Nanobody replacements against ribosomal protein L8

The target is ribosomal protein L8 from Eutheria: MGRVIRGQRKGAGSVFRAHVKHRKGAARLRAVDFAERHGYIKGIVKDIIHDPGRGAPLAKVVFRDPYRFKKRTELFIAAEGIHTGQFVYCGKKAQLNIGNVLPVGTMPEGTIVCCLEEKPGDRGKLARASGNYATVISHNPETKKTRVKLPSGSKKVISSANRAVVG

The starting nanobody, numbered sequentially like the target, is: QVQLVESGGGLVQAGGSLRLSCAASGSIGPAYLMGWYRQAPGKQRELVATISPRNITNYADSVKGRFTISRDNAKNTVYLQMNSLKPEDTAVYYCRHIYRKGGGYEDYWGQGTQVTVSS

In silico complex, binder last:
Amino acid sequence: MGRVIRGQRKGAGSVFRAHVKHRKGAARLRAVDFAERHGYIKGIVKDIIHDPGRGAPLAKVVFRDPYRFKKRTELFIAAEGIHTGQFVYCGKKAQLNIGNVLPVGTMPEGTIVCCLEEKPGDRGKLARASGNYATVISHNPETKKTRVKLPSGSKKVISSANRAVVG
Amino acid sequence: QVQLVESGGGLVQAGGSLRLSCAASGSIGPAYLMGWYRQAPGKQRELVATISPRNITNYADSVKGRFTISRDNAKNTVYLQMNSLKPEDTAVYYCRHIYRKGGGYEDYWGQGTQVTVSS
């Protein structure tokens, strides 16, 4: 049987990575860090980029590295209404404002989000397409879980620590 | 300080309708999120409906299709049209307004209005 065919390509990184490398850099949230877990970090939108594949617009956001003398650039899904020169804030203590990134557990029920993490720290996997959003439905503080409604209409229970962009 | 005033509650027979309203005073602009919650005796307060600034709505499964939330930003007011009421809808209904503040958000709650649905 042809089972070996699937496995024979695991070690050839060029095949698995070629698909990703031929597209613009994937939009994703910052890697979670101390600043996001305990406060917030400020970035500035330097550019709005349209995906050649006609997906959601992307925002090039520049942050000062909290530990080094340098700037780091991240590529975010551009929430509706953000613009070049706008500050965005990422973290547990960030204001509930469009374009900011917060853990869903800090958001009230009814909040509209995009670029929602499926697992804590995966940097955003859900609700990424143009016009798509998820809705925060409820929280369970005892289990630290949050129920969300996905663009499909289906409901999913995720960790309250999962982050999303406020839309 | 923002103060919320609810109105429209009362006694109604099953199958009937009520319209709740909740106006805010003392705020500079409209709330970011507006919503309705309810609490029946001996039960925890539960979400009924929310509405975003862009009129995106969210409903509890138990009221979907029967209740309609709406908002008037000029009056900083939220409404809940409740149709096809059932005895299990009997509760104190609370309105909630959520405002943006530095460091997250701040919310305000109304005093509650009683809705009683008799069979």
């Amino acid at each position: 049987m042809g089972r070996v065919i699937r496995g024979q390509r695991k070690g050839a990184g060029s095949v698995f990575r070629a698909h990703v490398k031929h597209r613009k850099g994937a939009a994703r949230l910052r890697a979670v860090d101390f600043a996001e877990r305990h406060g917030y970090i400020k970035g500035i939108v330097k550019d709005i980029i349209h995906d050649p594949g006609r997906g959601a617009p992307l925002a090039k956001v520049v942050f000062r590295d909290p530990y080094r003398f340098k700037k780091r650039t991240e590529l975010f899904i551009a929430a509706e209404g953000i613009h070049t020169g706008q500050f965005v804030y990422c973290g547990k203590k960030a204001q509930l404002n469009i374009g900011n990134v917060l853990p869903v557990g800090t958001m009230p029920e009814g909040t509209i989000v995009c670029c929602l993490e499926e697992k804590p720290g995966d940097r955003g996997k859900l609700a990424r397409a143009s016009g798509n959003y998820a809705t925060v439905i409820s929280h369970n503080p005892e289990t630290k879980k949050t129920r969300v409604k996905l663009p499909s209409g289906s409901k999913k229970v995720i960790s309250s620590a999962n982050r999303a962009v406020v839309g | 300080q923002v103060q919320l005033v609810e109105s429209g509650g009362g006694l109604v027979q099953a199958g009937g309708s009520l319209r709740l309203s909740c106006a805010a005073s003392g705020s500079i602009g409209p709330a970011y999120l507006m919503g309705w919650y309810r609490q029946a005796p001996g039960k925890q307060r539960e979400l009924v409906a929310t509405i975003s600034p862009r009129n995106i709505t969210n409903y509890a499964d138990s009221v979907k299709g029967r209740f309609t939330i709406s908002r008037d930003n000029a009056k900083n007011t939220v409404y809940l049209q409740m149709n096809s009421l059932k005895p299990e809808d009997t509760a104190v209904y609370y309105c909630r307004h959520i405002y943006r503040k530095g460091g997250g958000y701040e919310d305000y709650w109304g005093q509650g209005t009683q809705v009683t649905v008799s069979s």

All structures here are computer models, and every effect on binding is predicted from them rather than measured.

1. R54P, in CDR2, is predicted to bind far worse than the starting design, our first reference. The binder's R54 forms a salt bridge with target E80 and a hydrogen bond to the backbone of target G167. Proline can do neither and also restricts the loop's backbone, and either effect could matter. The mutant has no reliable modelled pose, so its contacts cannot be read. R54 stays.

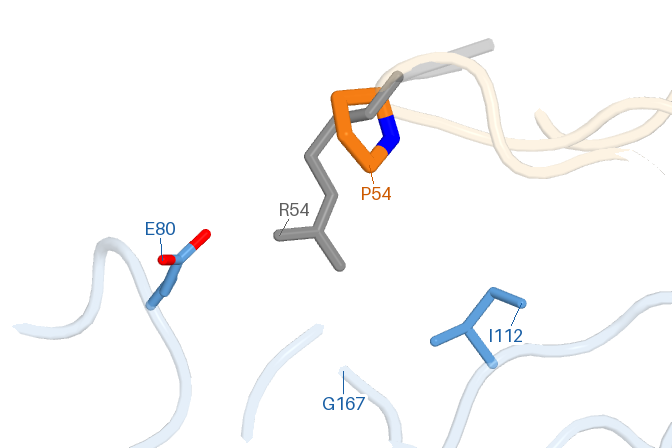
R54P, laid onto the earlier design's pose near target E80, I112 and G167, with the old side chain gray, the new one orange and target residues blue. These views use one predicted model apiece and draw its polar contacts as dashes; the text follows the consensus of the predictions, so the two can differ.

2. With R100P, in CDR3, the mutant scores above the reference. The arginine lies along the target loop at Q95, L96 and N97, hydrogen bonding to N97. Proline touches just Q95 and N97, while binder Y32 gains contact with target V166. Binder R96 loses its salt bridge to target E109, but binder K64 also escapes the like charge of target K149. The ring may hold CDR3 in a shape that suits the target loop. This mutant becomes the reference.

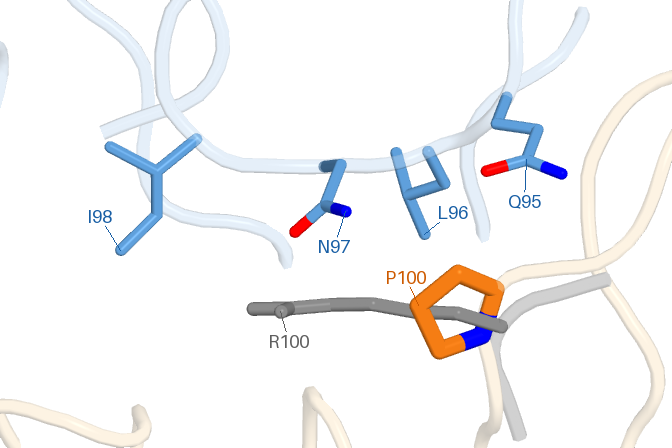
R100P beside target Q95, L96, N97 and I98.

3. L33F in CDR1 and R54N in CDR2 together are predicted to bind more weakly. Phenylalanine rests against target G110 as leucine does. In this reference R54 leans on target E80 and I98, whereas asparagine hydrogen bonds to the E80 backbone. Framework L47 loses touch with target E109. The ring may be too bulky to sit close against a glycine, but the two effects cannot be separated, and neither replacement is kept.

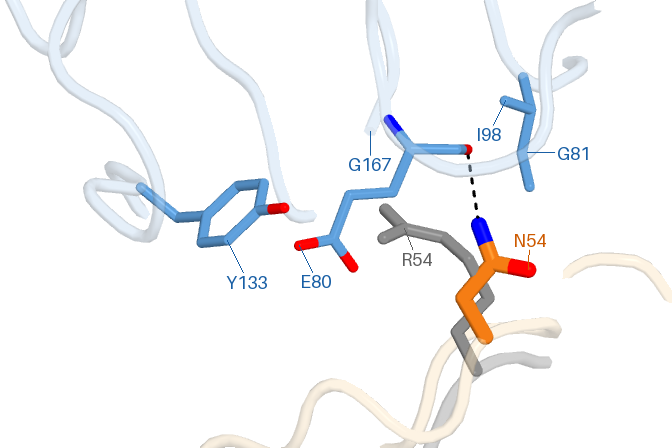
R54N with target E80, G81, I98, Y133 and G167.

4. The P100I mutant scores far below the reference. Isoleucine meets target L96 and N97, where proline meets Q95 and N97. Binder R96 regains its salt bridge with target E109, but binder Y32, L47 and R54 lose their contacts with target V166, E109 and I98, respectively. Changes so widely spread suggest that the proline helps seat the whole nanobody, which a branched hydrophobic side chain does not reproduce. P100 stays.

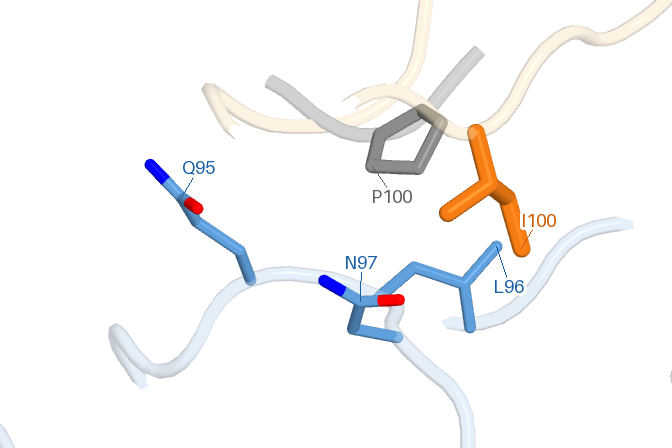
P100I next to target Q95, L96 and N97.

5. Combining Y32W in CDR1 with Y59F in CDR2 gives a mutant predicted to bind much worse. Binder Y32 sits against a hydrophobic patch formed by target L96, I98 and V166, and tryptophan keeps L96 and V166 but loses I98. Y59 only grazes target K149, and phenylalanine makes no consistent contact. New polar bonds from binder Y37 and R96 to target E109 do not rescue the pair. Crowding by the larger indole is a plausible cause, though it is not tested alone. Both replacements are dropped.

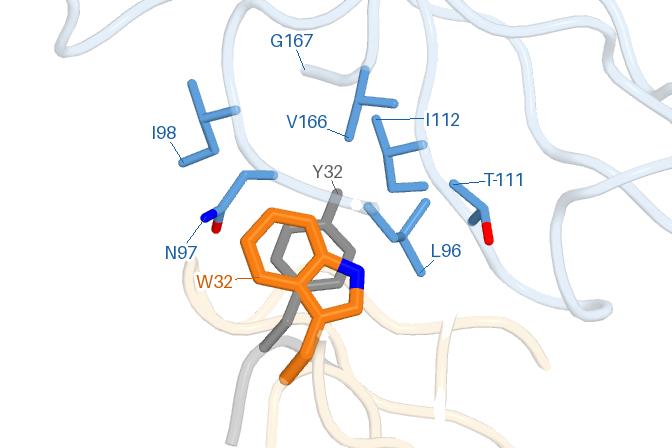
Y32W among target L96, N97, I98, T111, I112, V166 and G167.

6. Y59E with P100M is predicted to bind worse than the reference. Glutamate forms no lasting contact, even with target K149 nearby. Methionine, like isoleucine before it, trades target Q95 for L96. Binder Y32 comes away from target I98 and V166, and R54 also leaves I98. The R96 salt bridge to target E109 returns once more, so it is a poor guide to the outcome. The resemblance to P100I points toward the loss of proline, although Y59E may contribute. The reference stands.

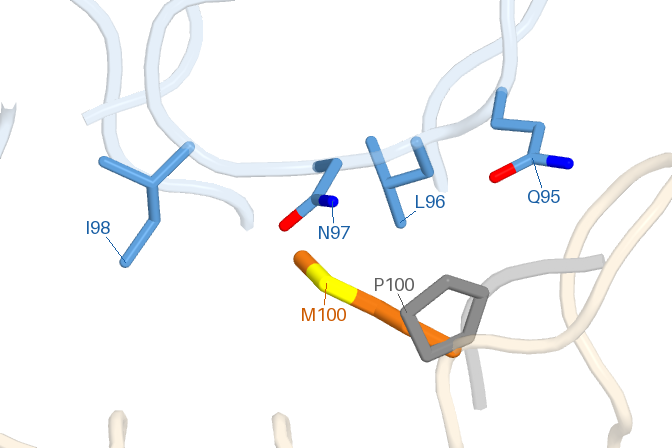
P100M alongside target Q95, L96, N97 and I98.

7. K101R, in CDR3, scores about level with the reference. Lysine and arginine both just brush target Q95, and the slip of binder R54 away from target I98 has no evident cost. Exchanging one long, positive side chain for another at the rim probably gives the target little to distinguish. K101 is retained.

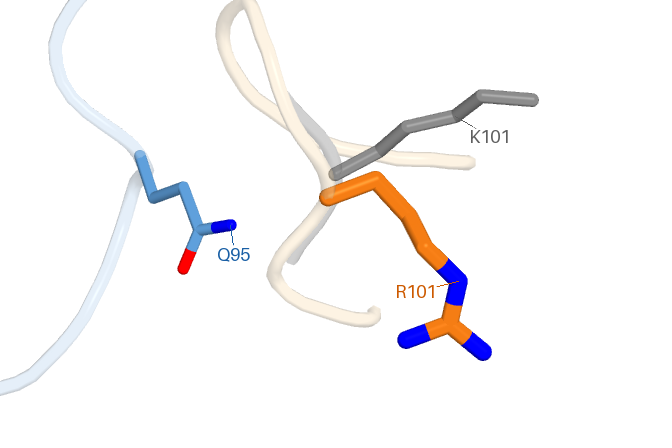
K101R near target Q95.

8. Y59H in CDR2 and Y105V in CDR3 yield a mutant that scores below the reference. H59 hydrogen bonds to target K149 through its backbone, which needs no particular side chain. Binder Y105 spans target L96 and P108, but valine reaches only L96. Neighbouring G104 also loses its backbone hydrogen bond to L96, and binder L47 leaves target E109. The shortened side chain at 105 looks the likelier cause, since an aromatic ring can cover both hydrophobic residues. Neither replacement is adopted.

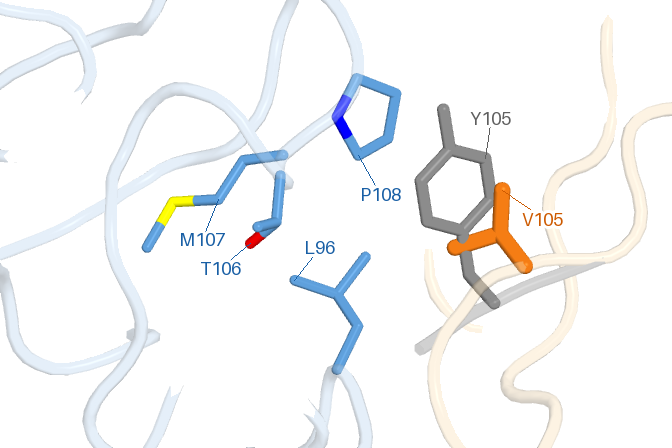
Y105V with target L96, T106, M107 and P108.

9. Y32V in CDR1, paired with G102R in CDR3, is predicted to bind more tightly. Valine nestles against target L96, N97 and I98, giving up the tyrosine's contact with V166. Binder L33 now reaches target T111, while R54 loses target I98. Position 102 only skims target Q95, whether glycine or arginine. A compact side chain at 32 may let CDR1 settle closer to the target, though the gain belongs to the pair. Both replacements join P100 in the new reference.

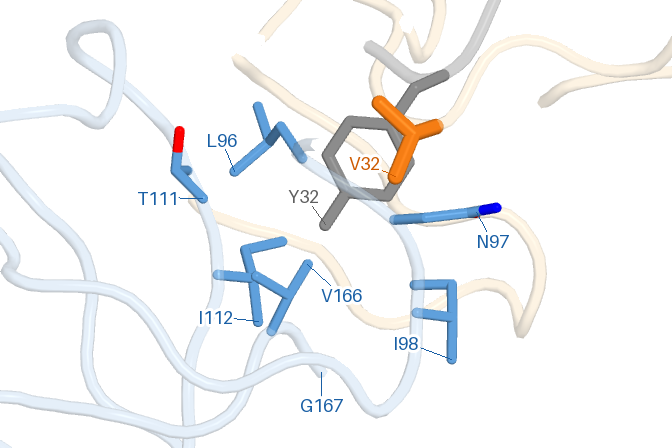
Y32V surrounded by target L96, N97, I98, T111, I112, V166 and G167.

10. For V32H with Y105L, the prediction is much weaker binding. Histidine touches target L96 and hydrogen bonds to its backbone, but gives up N97 and I98. Leucine at 105 preserves the contacts with target L96 and P108. Farther off, binder Y37 and T50 lose their hydrogen bonds to the backbone of target E109 and G110, although Y37 bonds to the E109 side chain instead. A polar ring on the hydrophobic patch, the missing tyrosine, or both may shift the binder along this strand. The reference is unchanged.

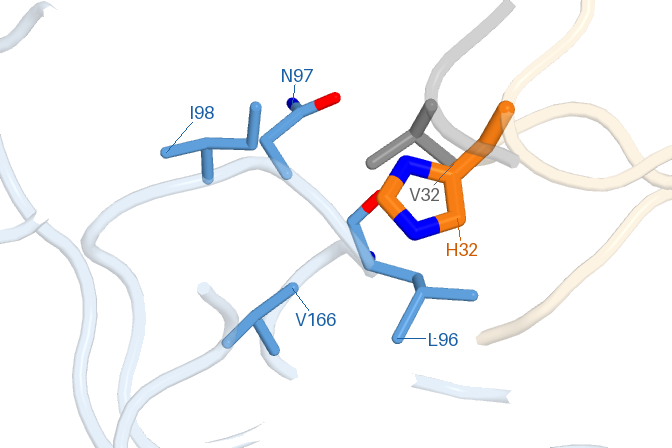
V32H beside target L96, N97, I98 and V166.

11. Y59F, now on its own, leaves predicted binding essentially unchanged. In the current reference Y59 hydrogen bonds to target K149 through its backbone, and phenylalanine does the same, so the hydroxyl appears dispensable. This makes Y32W the stronger suspect in mutant 5, with the caveat that the background differs. Y59 is kept.

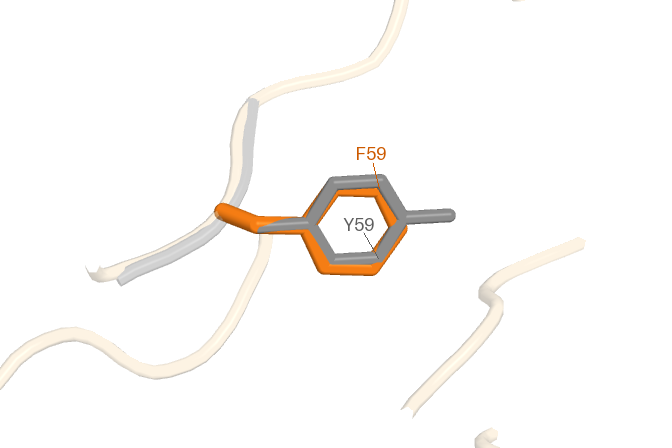
Y59F, with no target residue close enough to be drawn.

12. The CDR2 replacement I51R scores about the same as the reference. Either side chain makes only glancing contact with target I112. Binder L47 picks up target G110 and R54 gains a hydrogen bond to the backbone of target E80, without a clear benefit. Position 51 seems too marginal to the interface for the new charge to matter, and it remains isoleucine.

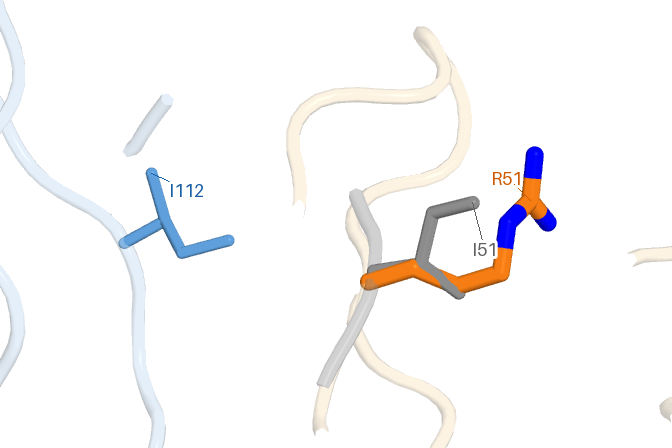
I51R near target I112.

13. K101S and R102E, both in CDR3, are together predicted to bind neither better nor worse. Both positions stay at the fringe of target Q95. Removing two positive charges and adding a negative one to so little effect suggests that these side chains face mostly solvent. It also hints that Y32V drives the gain in mutant 9, though glycine is not restored at 102 to check. The reference keeps K101 and R102.

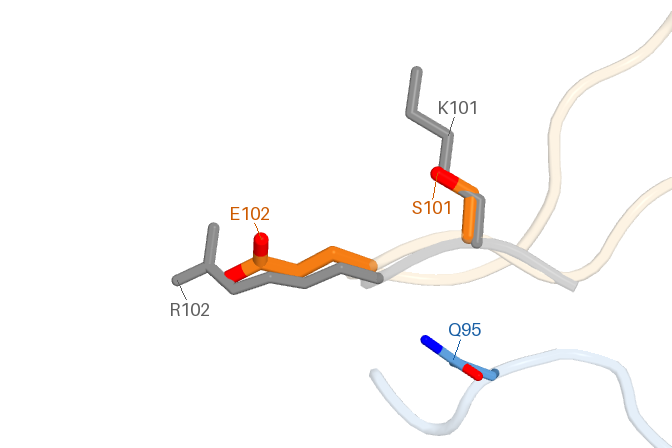
K101S and R102E near target Q95.

14. With V32A and Y59R, the score is again close to the reference. Alanine retains only a light touch on target L96, where valine contacts L96, N97 and I98. R59 keeps the backbone hydrogen bond to target K149, framework D61 gains a salt bridge to that lysine, and L47 meets target G110. These gains may offset the lost packing, or avoiding bulk at 32 may matter more than filling the patch. Neither replacement is carried forward.

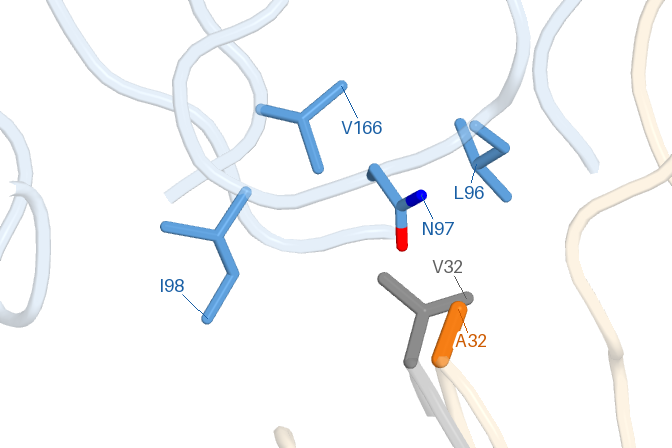
V32A with target L96, N97, I98 and V166.

15. R54I in CDR2 plus I98Q in CDR3 is predicted to bind far more weakly. I54 still touches target E80, and the binder's Q98 still touches target P108, but both pairings are chemically poorer. One sets a hydrocarbon beside a carboxylate, and the other a polar amide against a proline ring. Binder V32 also loses target I98, and L33 loses target T111. Either mismatch could be responsible, and both replacements are discarded.

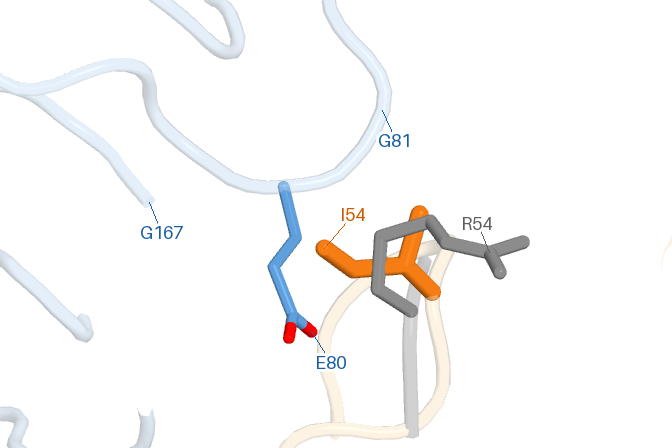
R54I next to target E80, G81 and G167.

16. T57M in CDR2 and G103E in CDR3 make no appreciable difference to predicted binding. Methionine, like threonine, scarcely reaches target I112. G103 hovers by target K93 and A94, and glutamate comes to rest against K93 without forming a salt bridge. The backbones of binder K101 and G104 gain hydrogen bonds to target Q95 and A94. Such bonds at an exposed edge may do little more than replace bonds to water. The reference stays as it is.

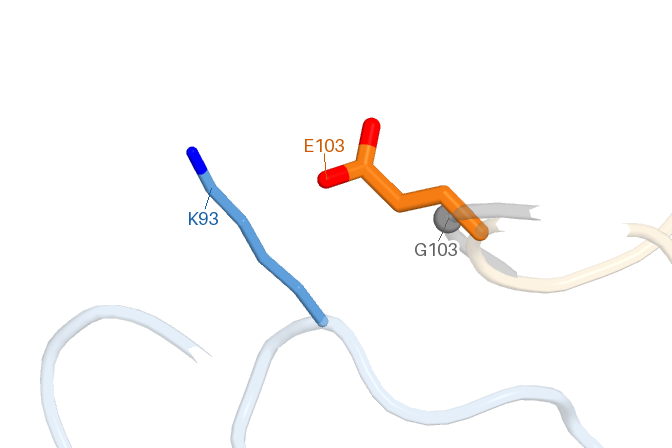
G103E beside target K93.

17. The CDR2 pair I51F and T57I scores below the reference. Phenylalanine loses the faint contact of I51 with target I112, while isoleucine at 57 remains as marginal there as threonine. Binder V32 and P53 both lose contact with target I98. Since arginine at 51 and methionine at 57 are tolerated, size alone is an unlikely explanation. A rigid ring or an added hydrophobic branch may instead distort CDR2. Neither replacement is taken up.

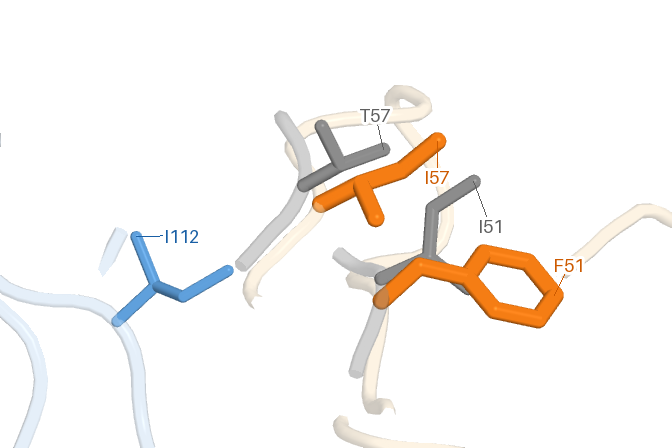
T57I and I51F near target I112.

18. S52N together with R54N, both in CDR2, is predicted to bind better. Binder S52 lies just at the edge of target I112 and G167, whereas N52 makes contact with target I98. N54 keeps the arginine's contact with target E80 and adds a hydrogen bond to its backbone. Binder L47 gains target G110, and L33 loses T111. Two short amides appear to fit these target loops well. R54N also features in the lower-scoring mutant 3, so either L33F is the liability there or N54 needs its present surroundings. Both replacements are kept.

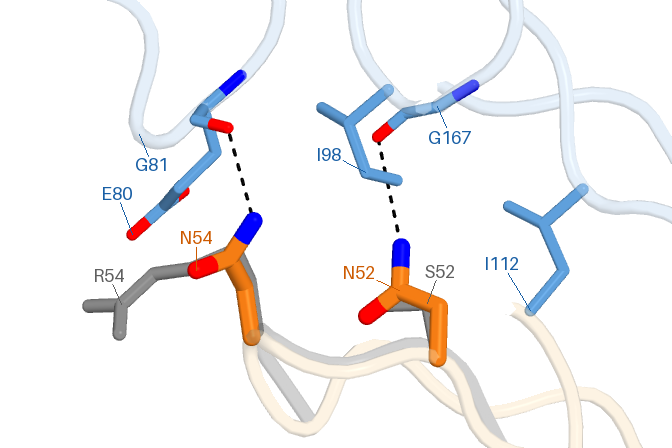
R54N and S52N with target E80, G81, I98, I112 and G167.

Mutant 18 is the best design overall. It carries Y32V, S52N, R54N, R100P and G102R, has a confidently modelled interface, and is predicted to bind far better than the starting nanobody.

Its sequence is: QVQLVESGGGLVQAGGSLRLSCAASGSIGPAVLMGWYRQAPGKQRELVATINPNNITNYADSVKGRFTISRDNAKNTVYLQMNSLKPEDTAVYYCRHIYPKRGGYEDYWGQGTQVTVSS

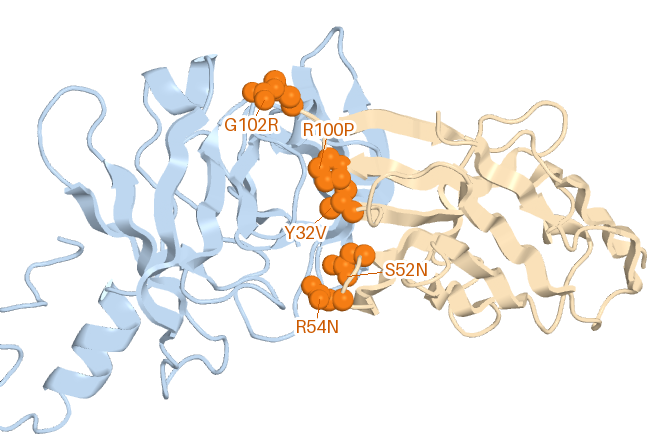
The whole final complex, with the target pale blue, the binder pale orange and the side chains that differ from the start as orange spheres.

The predictions favor a binder that fits closely around the target loop from Q95 to I98. That means proline at binder position 100, the clearest single gain, and a small nonpolar residue at 32, with N52 and P53 also against target I98. They favor keeping binder Y105 across target L96 and P108, the binder's own I98 against P108, and the G104 backbone bonded to L96. Beside target E80, position 54 does best with a hydrogen bond donor, asparagine in the company of N52.

Along the target's strands, the favored design has L33 and L47 against G110, with Y37, R96 and T50 bonding to the backbone of E109 and G110. Binder I56 covers target I112 and Y133, N58 bonds to T135 and K149, and D61 pairs with K149 and K155. Of these binder residues only L33 is varied, so the support for the others is structural. Positions 59 and 101 to 103 appear permissive, and changing charge there brings no evident gain.

The predictions argue against proline at 54 and against exchanging P100 for a larger hydrophobic side chain. With less certainty, because the replacements come in pairs, they disfavor rings at 32, phenylalanine at 33, isoleucine at 54, a polar residue at 98, aliphatic residues at 105, and F51 combined with I57. Throughout, they favor a snug fit over extra salt bridges or hydrogen bonds at the rim.